# Reshaping a minibinder against a JmjC domain-containing protein

The starting design is a 67-residue helical minibinder modelled against a JmjC domain-containing protein. All structures and binding effects described here are computed, and none has been measured in the laboratory.

Target sequence: MKQIEMQTDGFYRIIPMKEFRRTPGVEFHIMTKDTIPRIDGVDRVIHETDALSPGSIGDIARPWYMHRHQDDNLLVLSGKRTVDIYHRPTKQMLSFEATRDEIKMNGETVYSEPAILVWPRGVFHRIKSGKEGSASLNLATRYEGFDIKTNFSIYDLNIETGEYREIRRGDLDQR

Starting design: SKEAQEKATKLDIMFAKKINKAAKKHPDITQAQARALQKIFMAEGSKLSPKDDPEALLDALIKELVQ

A model of the two together, with the target as the first chain:
Amino acid sequence: MKQIEMQTDGFYRIIPMKEFRRTPGVEFHIMTKDTIPRIDGVDRVIHETDALSPGSIGDIARPWYMHRHQDDNLLVLSGKRTVDIYHRPTKQMLSFEATRDEIKMNGETVYSEPAILVWPRGVFHRIKSGKEGSASLNLATRYEGFDIKTNFSIYDLNIETGEYREIRRGDLDQR
Amino acid sequence: SKEAQEKATKLDIMFAKKINKAAKKHPDITQAQARALQKIFMAEGSKLSPKDDPEALLDALIKELVQ
């Protein structure tokens, strides 16, 4: 492996995957055993053209998710996802673009190989997919206190002040 | 502050680009060494005045690491 994992404690990690096999027409990367300490859930997430996640609520065009008891480990398999993340203690926002082969950070390519984009519990995030949509796996790490009814609650967040409020409880969109 | 956050972000991006380039040339660089170097670079880079060159600081730190 020729790339180094990047991180800012409490905010994000970028974990390059290990190239395992490359033969004509086949590209095969792996996540080694200790890359993510524990996987408690695997979500298959498909976005159509220009999809927003979460979508608008009332007059709030771009609300946010925040998981109190879940880390997200995002692996994009096709298309492009723009992921905005926000660290409330420092009021810092970053914008990542993730594809199957590239991670950009604030418009700058920082990885040109497959990588997992990670944000821990407490980090606010919102996602937009590009014109071709996108497909991903989310590999969830869950902690004591995890509650599926609120894990996907949606928030209005003032990025200048760090003030936030729940505007839609997660279970209202669940089946 | 917003200015300090923007400076920190630029330093993070610079570090990611240069450490990955260095790791390709020097595959013996460990994750622990890279993490330690990042902490040093962020601490020292945050203290630089606008006239200083953070890229030169990082180049020097990487050069010392790979010697």
């Amino acid at each position: 492996m020729k790339q180094i994992e990047m991180q800012t404690d409490g905010f994000y990690r970028i974990i390059p995957m290990k190239e395992f096999r490359r033969t004509p027409g086949v590209e095969f990367h792996i996540m080694t055993k200790d890359t993510i300490p524990r996987i408690d859930g695997v979500d298959r997430v498909i976005h159509e053209t220009d999809a927003l996640s979460p979508g608008s609520i009332g007059d709030i065009a771009r609300p946010w998710y925040m998981h109190r008891h879940q880390d997200d480990n995002l692996l994009v398999l096709s298309g492009k996802r723009t992921v905005d993340i926000y660290h409330r203690p420092t009021k810092q926002m970053l914008s990542f673009e993730a594809t199957r082969d590239e991670i950009k950070m604030n418009g700058e390519t920082v990885y040109s190989e497959p990588a997992i984009l990670v944000w821990p519990r407490g980090v606010f995030h919102r996602i937009k997919s590009g014109k071709e949509g996108s497909a991903s796996l989310n590999l969830a790490t869950r902690y004591e206190g995890f509650d599926i009814k609120t894990n996907f609650s949606i928030y209005d967040l003032n990025i200048e002040t760090g003030e936030y409020r729940e505007i839609r409880r997660g279970d209202l969109d669940q089946r | 502050s917003k200015e300090a956050q923007e400076k920190a972000t630029k330093l993070d991006i610079m570090f990611a680009k240069k450490i990955n380039k260095a790791a390709k040339k020097h595959p013996d660089i460990t994750q622990a060494q890279a993490r330690a170097l990042q902490k040093i670079f962020m601490a020292e880079g945050s203290k630089l005045s606008p006239k200083d060159d953070p890229e030169a600081l990082l180049d020097a730190l990487i050069k010392e690491l790979v010697q």

The binder lays two helices against a surface made mostly of strands. Helix 1 runs from target Q92 and L94, past M105, E108 and V110, to M6 and I4. Helix 2 follows the target's N-terminal segment, hydrogen bonding to the backbone of E5 and Q7 and forming a salt bridge with D9.

Each mutant is built on the incumbent, the best design so far, and compared with it. Replacements always refer to binder positions.

## 1. F15D

F15, on helix 1, rests against target M6. With aspartate in its place, predicted affinity is far lower, and the mutant has no reliable docked position. The likely cause is that a charged group, costly to strip of water, now faces a nonpolar methionine.

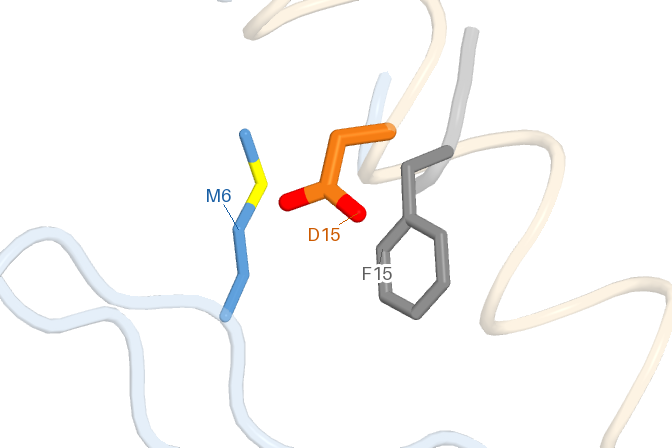
F15D beside target M6, with the old side chain in gray, the new one in orange and target residues in blue. Only one of the repeated predictions is pictured each time, with dashes for its possible hydrogen bonds; a bond that most other predictions lack is treated as absent in the text.

## 2. I29G + Q38M

I29, in the loop between the helices, grazes target I4, while Q38 on helix 2 hydrogen bonds to the backbone of target Q7. The pair is predicted to impair binding severely, and no dependable complex emerges. Glycine may loosen the loop, but its effect cannot be separated from that of methionine.

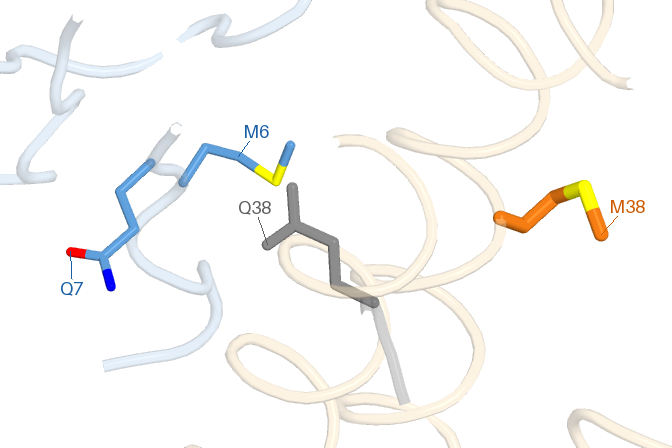
Q38M near target M6 and Q7, with the mutant laid onto the earlier design's pose.

## 3. I13T

I13, on helix 1, lies against target M105 and E108. Threonine makes this a much poorer predicted binder. It keeps the E108 contact but loses M105, and binder R35 gives up its hydrogen bond to the target Q7 backbone. A smaller, more polar side chain probably covers the methionine too poorly.

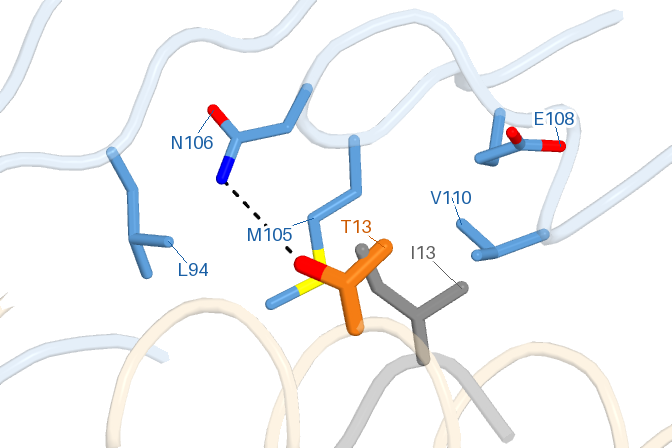
I13T among target L94, M105, N106, E108 and V110.

## 4. Q5R + T9H + Q38F

Early in helix 1, Q5 hydrogen bonds to the target T90 backbone and touches target Q92, while T9 hydrogen bonds to Q92 and touches target L94. Q38 bonds to the target Q7 backbone. The mutant ranks far lower and cannot be placed with confidence. All three new side chains are larger, so crowding is plausible, though no single one can be blamed.

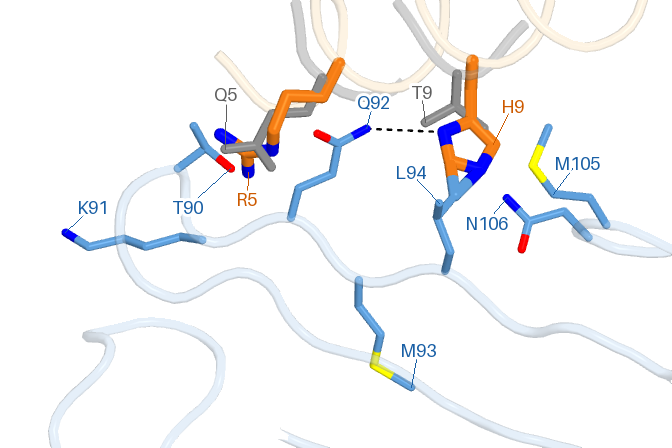
T9H and Q5R beside target residues T90 to L94, M105 and N106.

## 5. A16E

A16, on helix 1, sits between target M6 and V110. Predicted binding is greatly reduced by glutamate, leaving no credible pose. A methyl group suits this close, nonpolar spot, whereas glutamate probably brings both too much bulk and an unpaired charge.

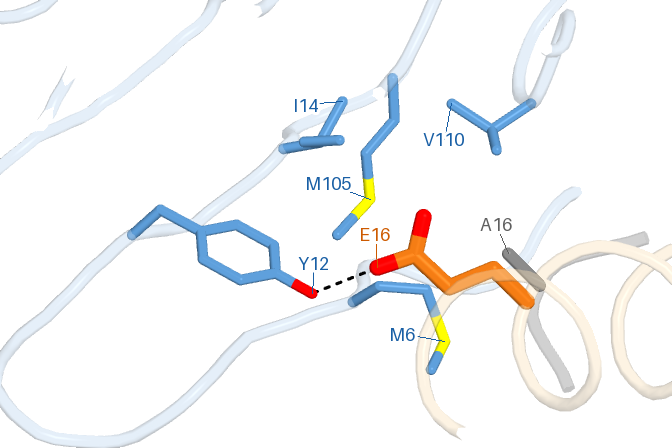
A16E with target M6, Y12, I14, M105 and V110.

## 6. N20F

N20, on helix 1, touches target Q3 and hydrogen bonds to the backbone of target I4 and V110. Predicted affinity is higher with phenylalanine, and this mutant becomes the incumbent.

The ring contacts target E5, M6, I14, P16 and Y111. Burying it in this largely hydrophobic pocket probably more than repays the lost hydrogen bonds. Contacts also shift along the helix: binder I13 gains target N106, binder K17 gains target V110, and binder D12 now bonds to target Q92 instead of T8.

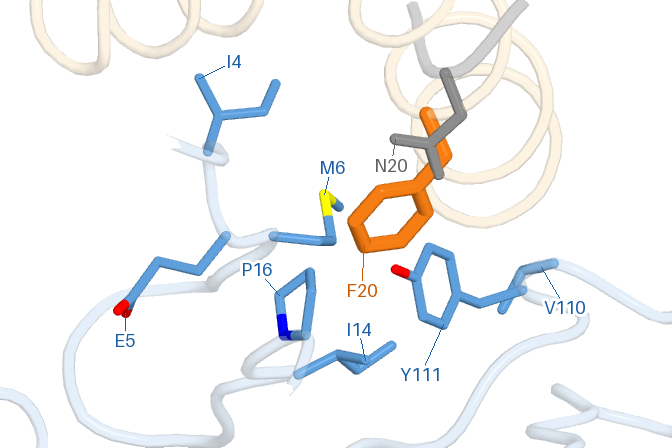
N20F amid target I4, E5, M6, I14, P16, V110 and Y111.

## 7. D12L + I13R

On helix 1, D12 hydrogen bonds to target Q92, and I13 covers target M105, N106 and E108. The double mutant ranks far below the incumbent.

L12 touches target M6, and R13 gains a salt bridge to target E108 and a hydrogen bond to the target N106 backbone. However, positions 9 and 12 both lose their bonds to target Q92. Leucine may leave polar groups unsatisfied, or arginine may fit less snugly than isoleucine. Either way, a new salt bridge does not guarantee a gain.

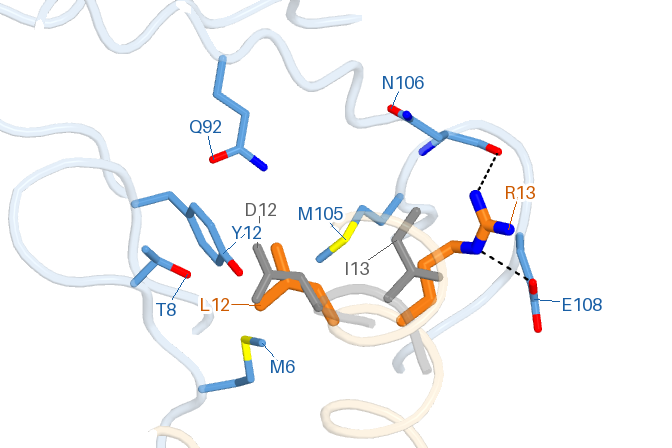
I13R and D12L with target M6, T8, Y12, Q92, M105, N106 and E108.

## 8. A8S + D12Q

A8 has no persistent target contact, while D12, a helical turn away, bonds to target Q92. Predicted binding is improved, and both replacements are carried forward.

Q12 hydrogen bonds to target T8, Y12 and Q92, and S8 brushes Q92. A salt bridge also appears between binder K24 and target E113. Glutamine's longer reach and ability to both donate and accept hydrogen bonds plausibly suit this polar cluster, although serine may contribute too.

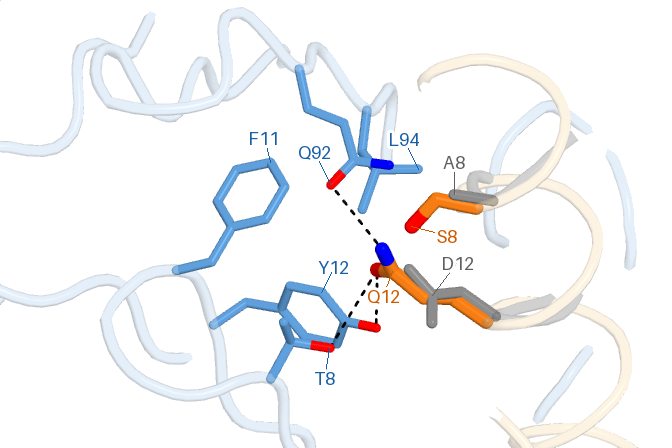
D12Q and A8S near target T8, F11, Y12, Q92 and L94.

## 9. T9I + F15V + A34G

T9 hydrogen bonds to target Q92, F15 contacts target M6, and A34 on helix 2 lightly touches target I4. Together the replacements give a better predicted binder, which takes over as the incumbent.

I9 nestles against target Q92 and L94, and binder S8 now hydrogen bonds to Q92. V15 retains the M6 contact, so an aromatic ring is not required there. G34 makes no lasting contact, and the binder K24 salt bridge disappears. Better nonpolar packing at position 9 could explain the gain, but the credit belongs to the set.

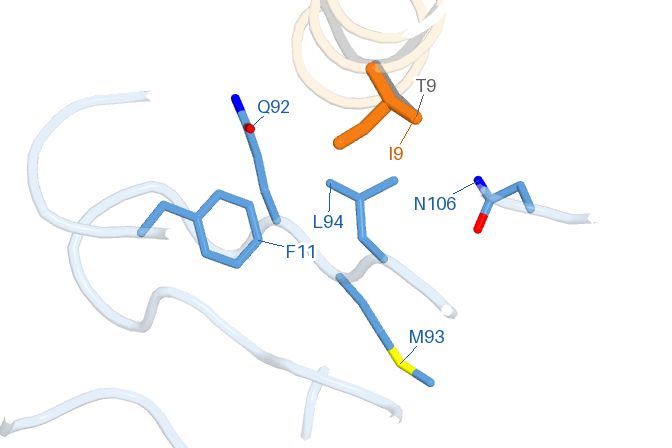
T9I with target F11, Q92, M93, L94 and N106.

## 10. V15Y + F20L + R35P

V15 touches target M6, and F20 fills the hydrophobic pocket. R35, on helix 2, bonds to the target Q7 backbone and pairs with target D9. Predicted affinity is much lower, with no trustworthy pose. Proline may disrupt helix 2, leucine may underfill the pocket, and tyrosine puts a hydroxyl near a nonpolar surface. Their effects cannot be told apart.

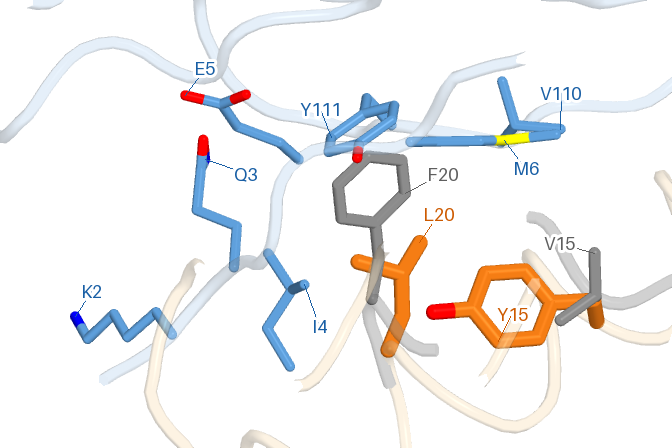
F20L and V15Y near target residues K2 to M6, V110 and Y111.

## 11. Q5N + S8G + R35K

Q5 lies along target K91 and Q92, S8 hydrogen bonds to Q92, and R35 engages target Q7 and D9. This combination is predicted to impair binding.

N5 gains hydrogen bonds to the backbone of target T90 and K91, but G8 only skims Q92, and K35 keeps just a faint contact with Q7. The polar contacts lost at positions 8 and 35 may outweigh what asparagine adds.

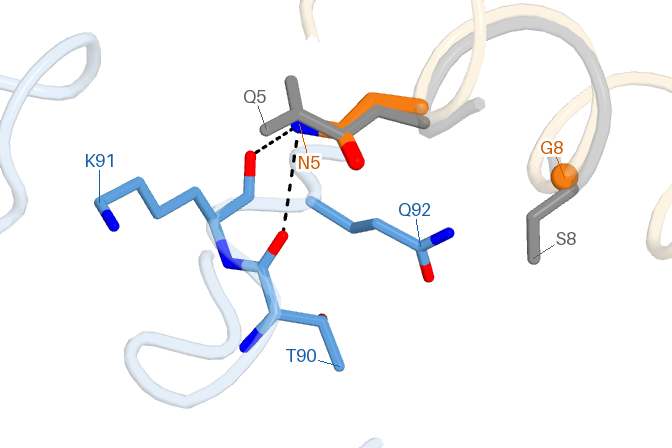
Q5N and S8G beside target T90, K91 and Q92.

## 12. Q38I

In the incumbent, Q38 hydrogen bonds to the backbone of target E5 and Q7 and touches target M6. Predicted binding is essentially unchanged with isoleucine, so the incumbent stays.

I38 keeps only the M6 contact. Binder R35 lets go of target Q7 and D9, while binder K39 takes up a salt bridge with D9. Helix 2 seems able to exchange contacts at little cost, and losing the Q38 hydrogen bonds is unlikely by itself to explain mutants 2 and 4.

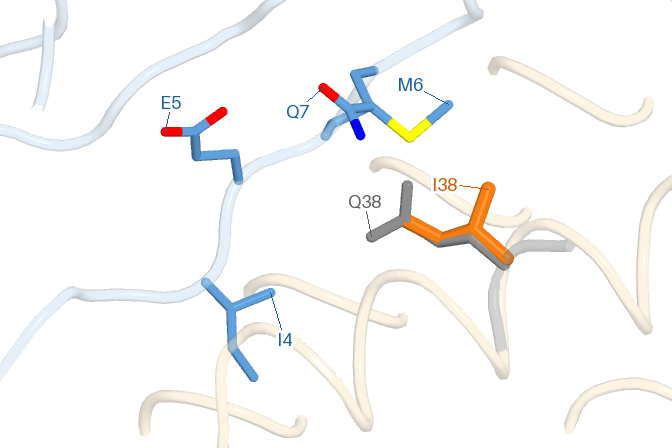
Q38I against target I4, E5, M6 and Q7.

## 13. K2R

K2, at the start of helix 1, only just reaches target E160. The arginine mutant ranks lower. R2 forms a salt bridge with E160, while binder Q12 loses its packing against target T8. Exposed salt bridges often add little, but these contacts do not clearly explain the decline.

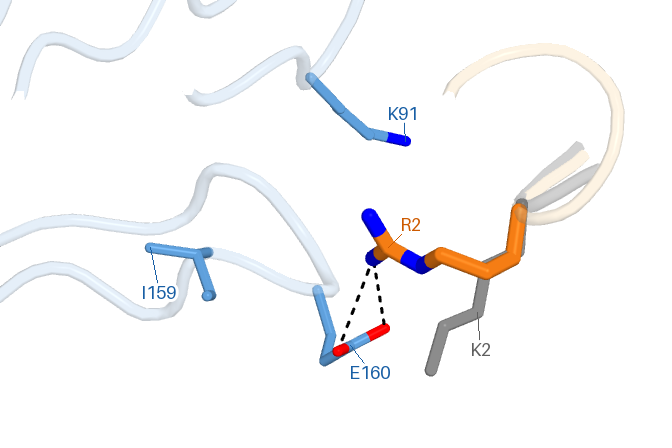
K2R near target K91, I159 and E160.

## 14. K17I + F20Y + G34V

K17, on helix 1, forms a salt bridge with target E108 and touches target V110. F20 occupies the pocket, and G34 has no regular contact. Predicted binding is reduced.

I17 touches E108 without the charge pairing, and V34 reaches target I4. Y20 loses target M6, I14 and P16, instead hydrogen bonding to target E113 and the backbone of target S112. The hydroxyl may draw the ring out of the pocket, though the lost salt bridge could matter as well.

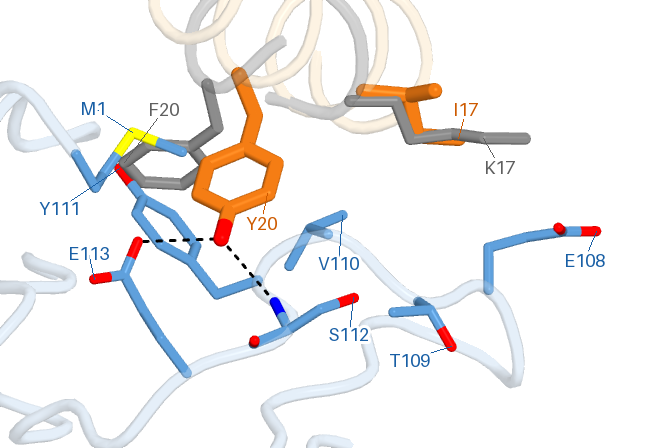
F20Y and K17I with target M1 and residues E108 to E113.

## 15. S8G

The S8 hydroxyl hydrogen bonds to target Q92. With glycine as the only replacement, predicted affinity is lower. G8 is left in marginal contact with Q92, and the lost bond and glycine's poor helix propensity are both likely costs. This replacement may also account for some of the decline in mutant 11.

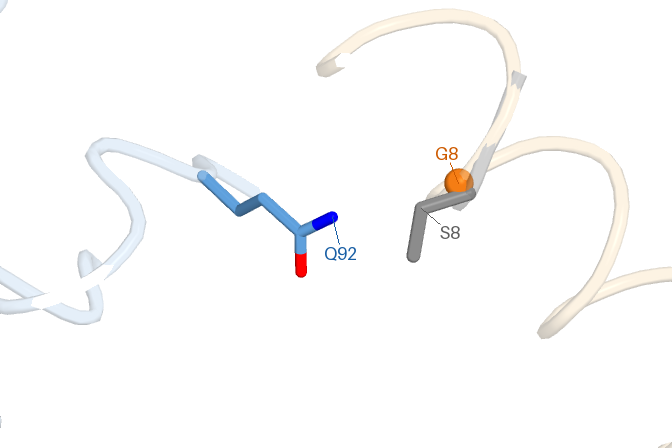
S8G opposite target Q92.

## 16. Q12T

Q12 hydrogen bonds to target T8, Y12 and Q92 and fits against the first two. The threonine mutant is a poorer predicted binder. T12 makes only glancing contact with target M6, T8, Y12 and M105. Polarity alone appears insufficient here, since the side chain must also reach its partners.

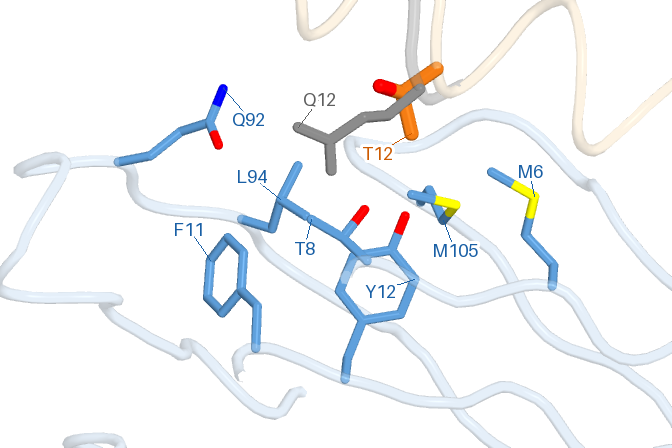
Q12T among target M6, T8, F11, Y12, Q92, L94 and M105.

## 17. Q5A

Q5 rests against target K91 and Q92. Trimming it to alanine leaves predicted binding about the same, and the incumbent is kept. A5 merely brushes target T90, K91 and Q92, suggesting that the glutamine contributes little at this edge of the interface.

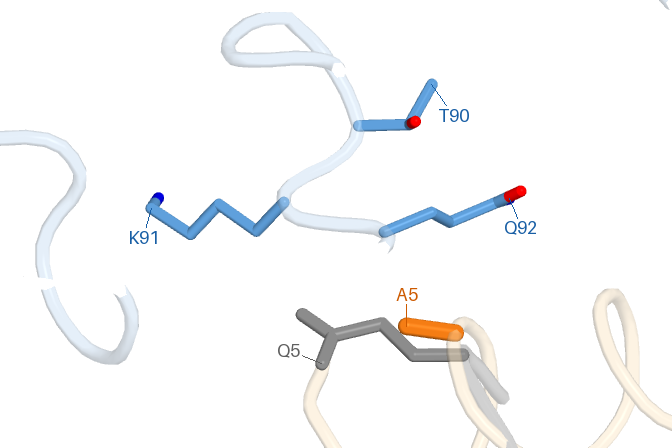
Q5A beside target T90, K91 and Q92.

## The final design

The best design is mutant 9, which carries A8S + T9I + D12Q + F15V + N20F + A34G. Its predicted affinity is far higher than that of the starting design, and its interface is modelled with confidence.

Final design: SKEAQEKSIKLQIMVAKKIFKAAKKHPDITQAQGRALQKIFMAEGSKLSPKDDPEALLDALIKELVQ

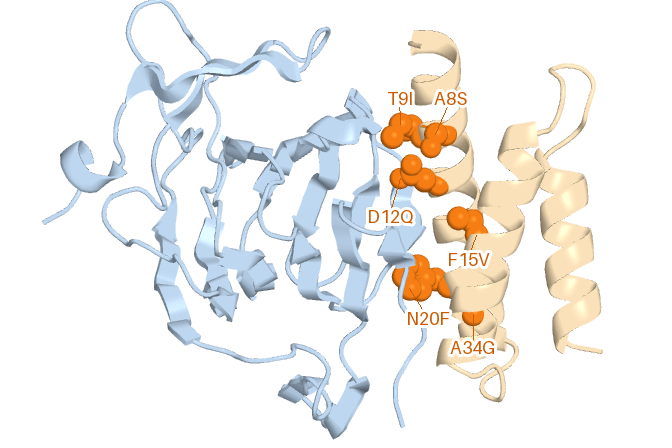
The final complex, with the target in pale blue, the binder in pale orange and side chains that differ from the start as orange spheres.

## What the target wants from a binder

The predictions favor a nonpolar core on helix 1. Phenylalanine at position 20, the only replacement to improve predicted binding on its own, fills the pocket lined by target M6, I14, P16 and Y111. Small A16 fits between target M6 and V110, I13 covers target M105, and valine or phenylalanine at position 15 meets target M6.

Beside this core, they favor polar side chains of the right length: glutamine at 12 for target T8, Y12 and Q92, and serine at 8 for Q92. Binder I9 against target L94, K17 paired with target E108 and R35 paired with target D9 belong to the best design, but none was tested alone. Positions 5 and 38 are more forgiving, accepting alanine and isoleucine respectively.

The predictions disfavor acidic residues at 15 or 16, threonine at 12 or 13, and glycine at 8. Leucine and tyrosine at 20 are doubtful choices, although both were tried only in combination. Extra salt bridges deserve caution too, since arginine at 2 and at 13 formed them in mutants that ranked lower.